Mutating an antibody Fv against an archaeal heme-binding protein

A glutamate on a loop, just past the end of a strand, was the most distinctive residue of this site on the heme-binding protein from a Nitrososphaerota archaeon. All structures and binding effects here were computed, and none was checked by experiment.

Target: MLIVPTLSLDEAHRATEAGKRKAEQMNVKVSIATVNERGDVILLERMDGAGYLSPKIALGKAAAIAFLKRPWQDLEQRVRDNPVFYSGISVATHGGVLFGRGGVLVVKENQVVGGVGVSGAKSDEDEAIASEAVKAIG

Starting Fv: VH: QVQLKESGPGLVAPSQSLSITCTVSGFSLTYYNVHWVRQPPGKGLEWLGIILGDGYPKYDSALMSRLSISKDNSKSQVFLKMNSLQSTDTAMYYCASMIIRRKRRYMYWGQGTLVTVSA VL: DVLMTQTPLSLPVSLGDQASISCRSSQIHKYYIVINSFEWYLQKPGQSPKLLIYKVSNLASGVPDRFSGSGSGTDFTLKISGVEAEDLGVYYCFQMDFQTNTFGGGTQLEIK

HC and LC denote the binder's heavy and light chains, each numbered sequentially rather than by an antibody scheme. Initially, LC CDR1 paired backbones with target Leu105 and Val107, while HC Arg105 formed a salt bridge with that glutamate, target Glu109. Each step was compared with the incumbent, the best design so far.

Step 1. HC Tyr31Glu and LC Tyr32Gln replaced rings that touched target Met1 and Ile3, and Leu105 and Val107, respectively. If both were introduced, binding was predicted to weaken sharply. No reliable pose emerged, perhaps because polar side chains suited these greasy patches poorly.

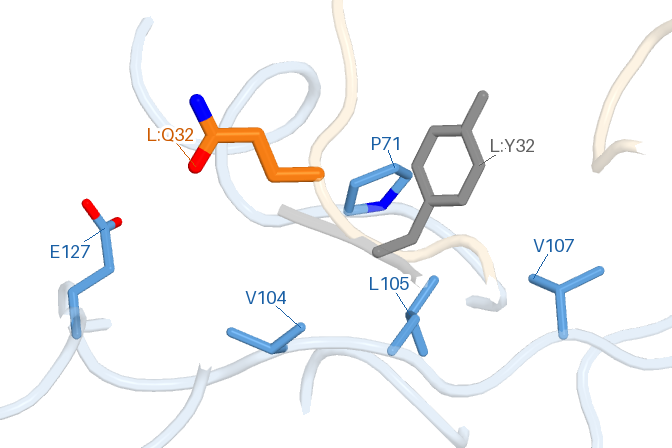
LC Tyr32Gln overlaid on the earlier pose near target Leu105 and Val107, with the old side chain gray, the new orange and target residues blue. The close-ups each come from a single predicted structure, whose polar contacts are dashed; only those that persist from model to model count as bonds in the text.

Step 2. LC Asn36Trp changed a residue grazing target Glu11, and LC Asn101Leu one hydrogen-bonded to target Asn110. With these, the modelled association deteriorated badly, leaving no trustworthy pose. Leucine's side chain cannot hydrogen-bond and tryptophan is bulky, so either could have been responsible.

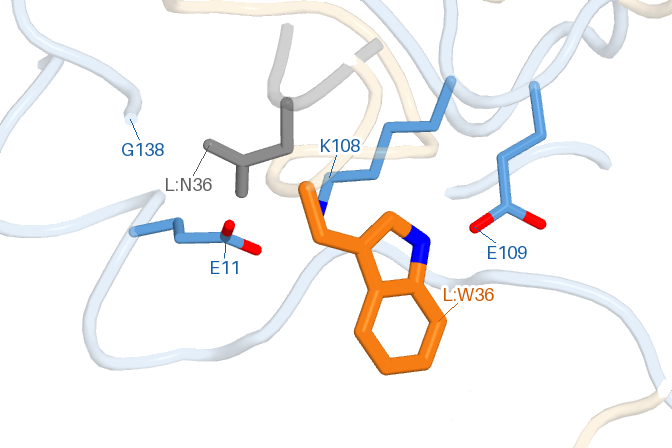
LC Asn36Trp overlaid on the earlier pose near target Glu11, Lys108 and Glu109.

Step 3. HC Tyr31Phe and HC Asn33Arg altered the ring bonded to target Met1's backbone and a residue brushing target Gln111. Here's what they did: predicted affinity fell steeply. The complex could not be placed confidently; the missing hydroxyl or a crowded arginine might explain it.

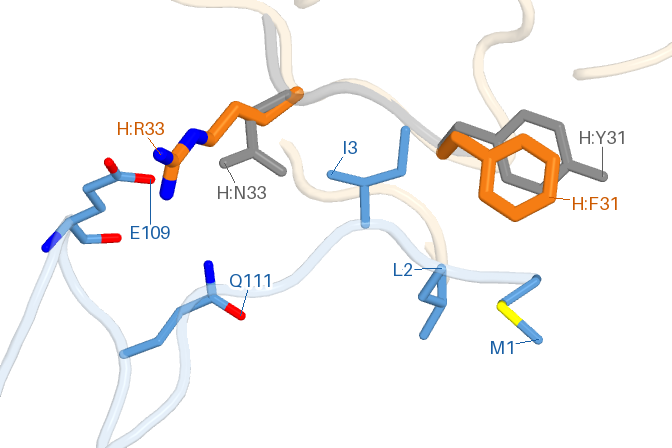
HC Tyr31Phe and Asn33Arg overlaid on the earlier pose near target Met1, Ile3 and Gln111.

Step 4. LC Asn36Ala trimmed the residue skimming target Glu11, while LC Asp97Ser changed one with a backbone hydrogen bond to target Asn110. The pair was worth a look because it greatly impaired predicted binding. No dependable pose remained, and the old contacts offered little explanation.

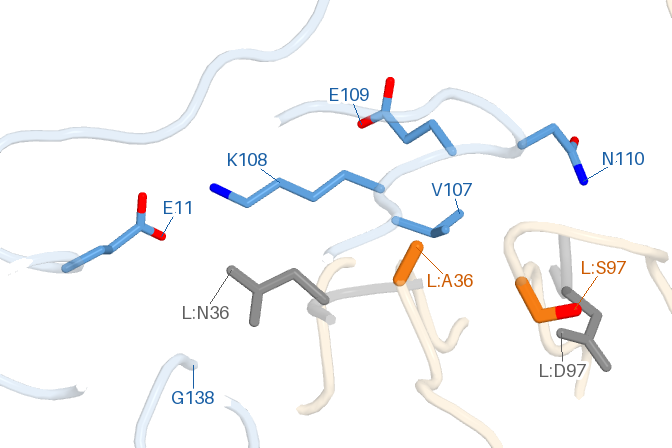
LC Asp97Ser and Asn36Ala overlaid on the earlier pose near target Glu11 and Asn110.

Step 5. HC Met98Arg replaced a residue without steady target contact, and LC Phe98Tyr a ring lying against target Pro71, Val107 and Val112. If both went in, binding was predicted to improve, and this became the incumbent. HC Arg98 took over the salt bridge to target Glu109 from HC Arg105, and HC Asn33 and His35 added hydrogen bonds to that glutamate. LC Tyr98 kept both valines and hydrogen-bonded to the backbone of target Lys69. Better-satisfied polar groups probably helped, though neither mutation was tested alone.

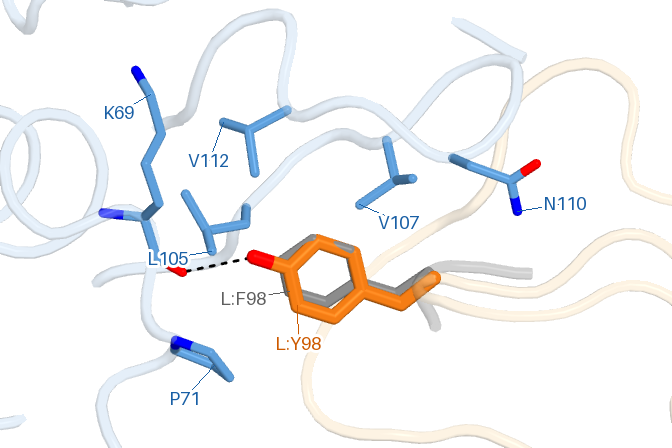
LC Phe98Tyr with target Lys69, Pro71, Val107 and Val112.

Step 6. LC Ile33Leu changed a residue that paired backbones with target Leu105 and Val107 and touched Val134 and Lys135; LC Val34Ile enlarged another Val107 contact. With these, the modelled association deteriorated. LC Ile34 added target Pro71, but LC Leu33 shifted to target Gln73 and Glu127 and lost its backbone pairing. Isoleucine's beta-branching, which favors extended strands, may have mattered at LC 33.

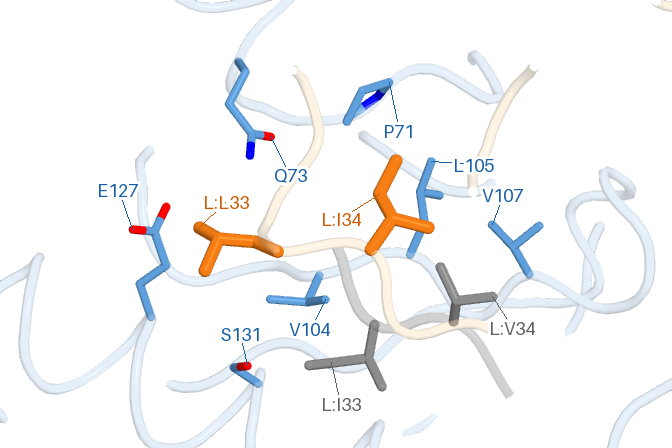
LC Ile33Leu and Val34Ile near target Gln73, Leu105 and Val107, with the old binder overlaid on the new pose.

Step 7. HC Arg98Lys and LC Asn101Leu altered the partners of target Glu109 and Asn110. Here's what they did: they lowered predicted affinity drastically. No credible pose survived. Since step 2 also included LC Asn101Leu, suspicion fell on its lost hydrogen bond.

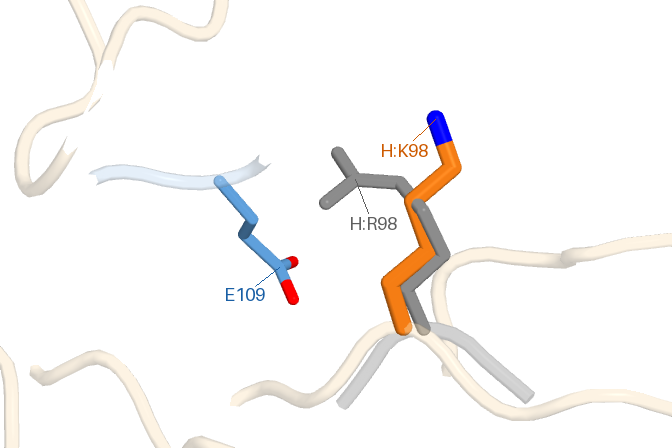
HC Arg98Lys overlaid on the earlier pose beside target Glu109.

Step 8. HC Tyr31Asn and LC Tyr31Ile removed rings resting on target Ile3, and on Pro71 and Gln73, respectively. These were worth a look because they impaired predicted binding. LC Ile31 kept its contacts, but HC Asn31 scarcely reached target Ile3, and LC Tyr32 slipped off target Leu105 and Val107. Poorer hydrophobic packing was a plausible cause.

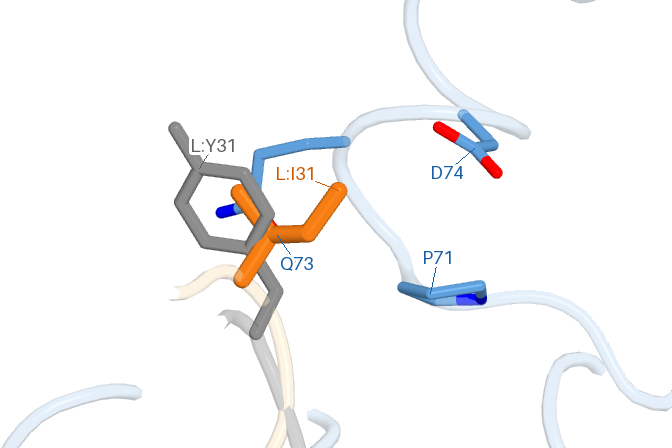
LC Tyr31Ile with target Pro71, Gln73 and Asp74.

Step 9. LC Tyr31Gly removed the ring against target Pro71 and Gln73, and LC Ile35Val shortened a residue touching target Val106, Lys108, Ile137 and Gly138. If both were made, binding was predicted to improve greatly, giving a new incumbent. The LC Gly31 backbone hydrogen-bonded to target Gln73 and Leu105, LC Val35 stayed paired with target Val107, and LC Ile33 gained target Val104. Less bulk and glycine's flexibility may have let the loop settle along the strand, though credit could not be divided.

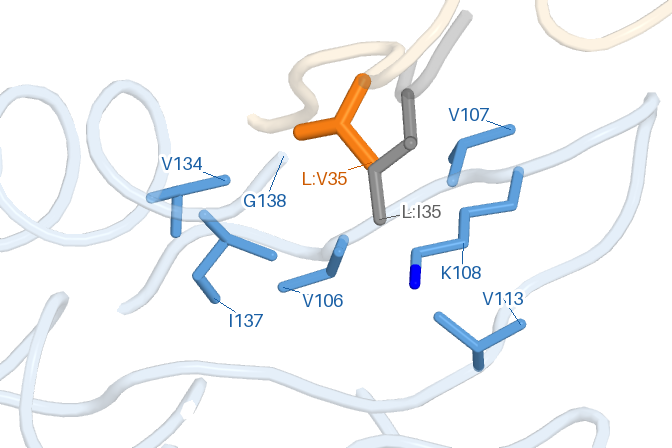
LC Ile35Val with target Val106, Val107, Lys108 and Ile137.

Step 10. HC Arg104Lys and LC Ser37Gly changed residues lacking steady target contacts. With them, the modelled association improved, and both were carried forward. Neither new residue engaged the target consistently, so the contacts left the gain unexplained.

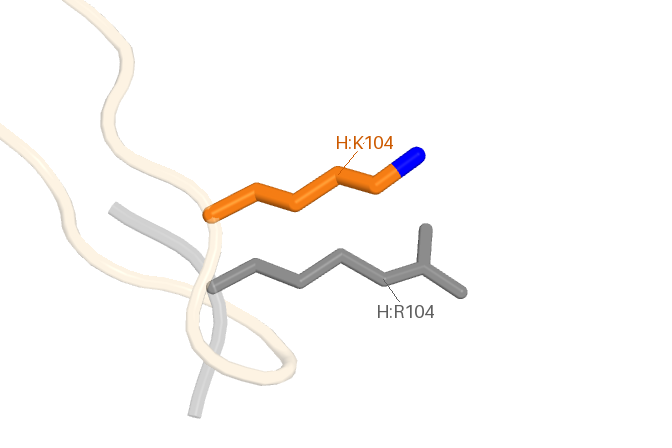
HC Arg104Lys, with no target residue near enough to draw.

Step 11. HC Tyr31Trp enlarged the ring on target Ile3, and HC Arg98Lys swapped the cation bridging to target Glu109. Here's what they did: predicted affinity stayed about level, and the incumbent remained. HC Trp31 still touched target Ile3, while HC Lys98 lay against target Glu109 without the salt bridge. Either that bridge was dispensable here or tryptophan compensated.

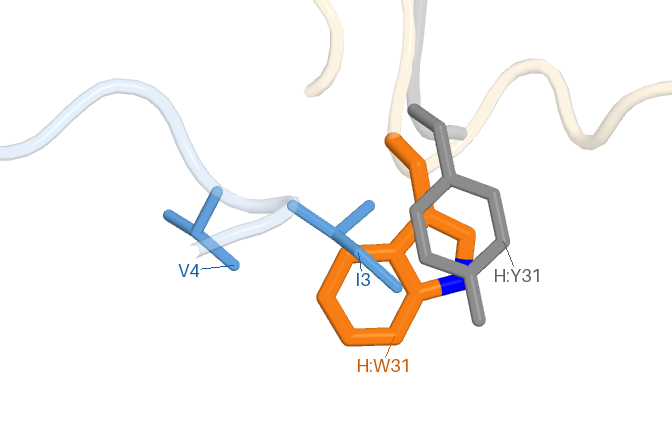
HC Tyr31Trp with target Ile3 and Val4.

Step 12. LC Asp97Asn and LC Tyr98His changed two residues backbone-bonded to target Asn110, the tyrosine also engaging target Lys69, Val107 and Val112. They were worth a look because they severely impaired predicted binding. LC Asn97 kept its bond, but LC His98 retained only target Val107. The smaller, more polar ring probably could not span the patch.

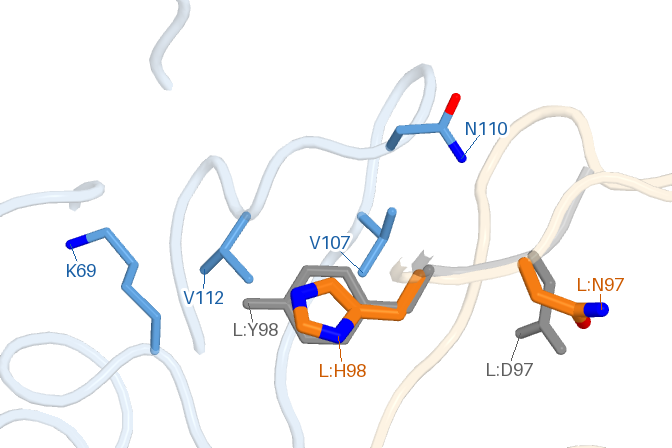
LC Tyr98His and Asp97Asn with target Lys69, Val107, Asn110 and Val112.

Step 13. HC Tyr31Trp, at the target Ile3 contact, was paired with LC Asn101His, at a hydrogen bond to target Asn110. If both were introduced, binding was predicted to weaken markedly. HC Trp31 moved to target Met1. LC His101 kept the bond, but HC Asn33 and His35 lost target Glu109, although HC Arg105 regained it. As tryptophan appeared tolerated in step 11, histidine's bulk was the likelier disturbance.

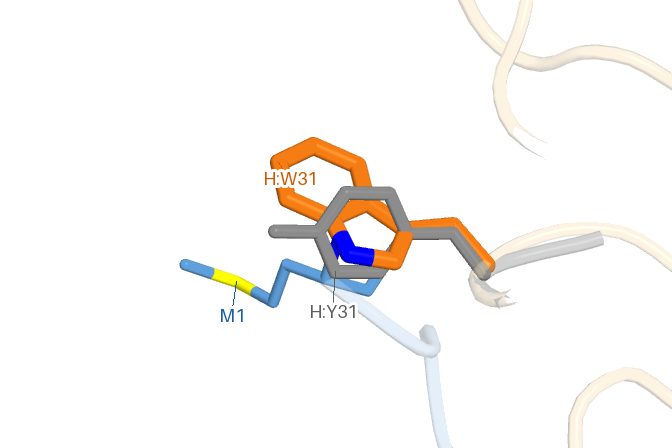
HC Tyr31Trp near target Met1, with the old binder overlaid on the new pose.

Step 14. LC Tyr32Val replaced the ring on target Pro71, Leu105 and Val107, and LC Tyr98Gly the one reaching target Lys69, Val107 and Val112. With these, the modelled association deteriorated sharply. LC Val32 kept the same partners, whereas LC Gly98 hardly met the target and LC Asp97 lost its bond to target Asn110. The gap at LC 98 seemed the likelier cause.

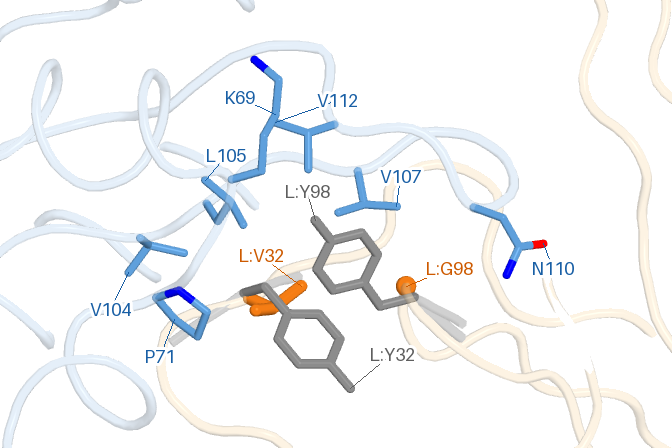
LC Tyr32Val and Tyr98Gly with target Pro71, Leu105, Val107 and Val112.

Step 15. HC Leu52Asp and LC Tyr32Lys put charges at residues touching target Gln111, and Pro71, Leu105 and Val107, respectively. Here's what they did: predicted affinity plunged. No convincing pose was found, possibly because burying either charge was costly.

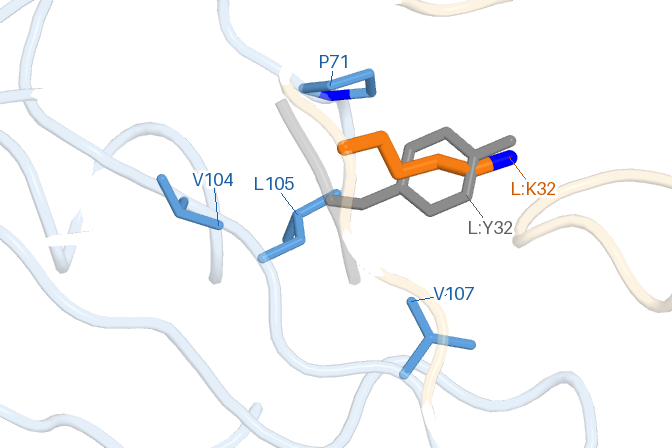
LC Tyr32Lys with target Pro71, Val104, Leu105 and Val107.

The best design was the step 10 incumbent, carrying HC Met98Arg and Arg104Lys with LC Tyr31Gly, Ile35Val, Ser37Gly and Phe98Tyr. Its modelled interface was confident, and its predicted binding far better than the start's.

Final Fv: VH: QVQLKESGPGLVAPSQSLSITCTVSGFSLTYYNVHWVRQPPGKGLEWLGIILGDGYPKYDSALMSRLSISKDNSKSQVFLKMNSLQSTDTAMYYCASRIIRRKKRYMYWGQGTLVTVSA VL: DVLMTQTPLSLPVSLGDQASISCRSSQIHKGYIVVNGFEWYLQKPGQSPKLLIYKVSNLASGVPDRFSGSGSGTDFTLKISGVEAEDLGVYYCFQMDYQTNTFGGGTQLEIK

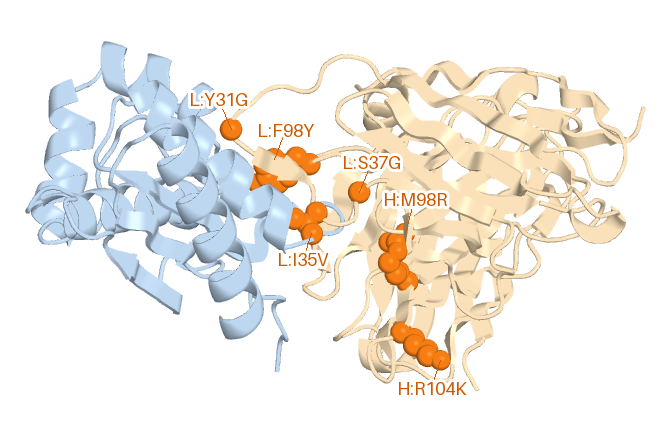
The final complex, with the target pale blue, the binder pale orange and changed side chains as orange spheres.

Overall, the predictions favored an LC CDR1 paired along target Leu105 and Val107, with glycine at LC 31, tyrosine at 32, and beta-branched isoleucine and valine at 33 and 35. They favored tyrosine at LC 98, covering target Val107 and Val112 while bonding to the Lys69 backbone, and an aromatic at HC 31 against target Ile3. Target Glu109 was best served by hydrogen bonds from HC Asn33 and His35 with a cation at HC 98, and target Asn110 by LC Asn101 and the LC Asp97 backbone. Every step changed two residues, so the cautions remained inferences: avoid polar or charged replacements at LC 32, smaller residues at LC 98, leucine at LC 33, and leucine or histidine at LC 101.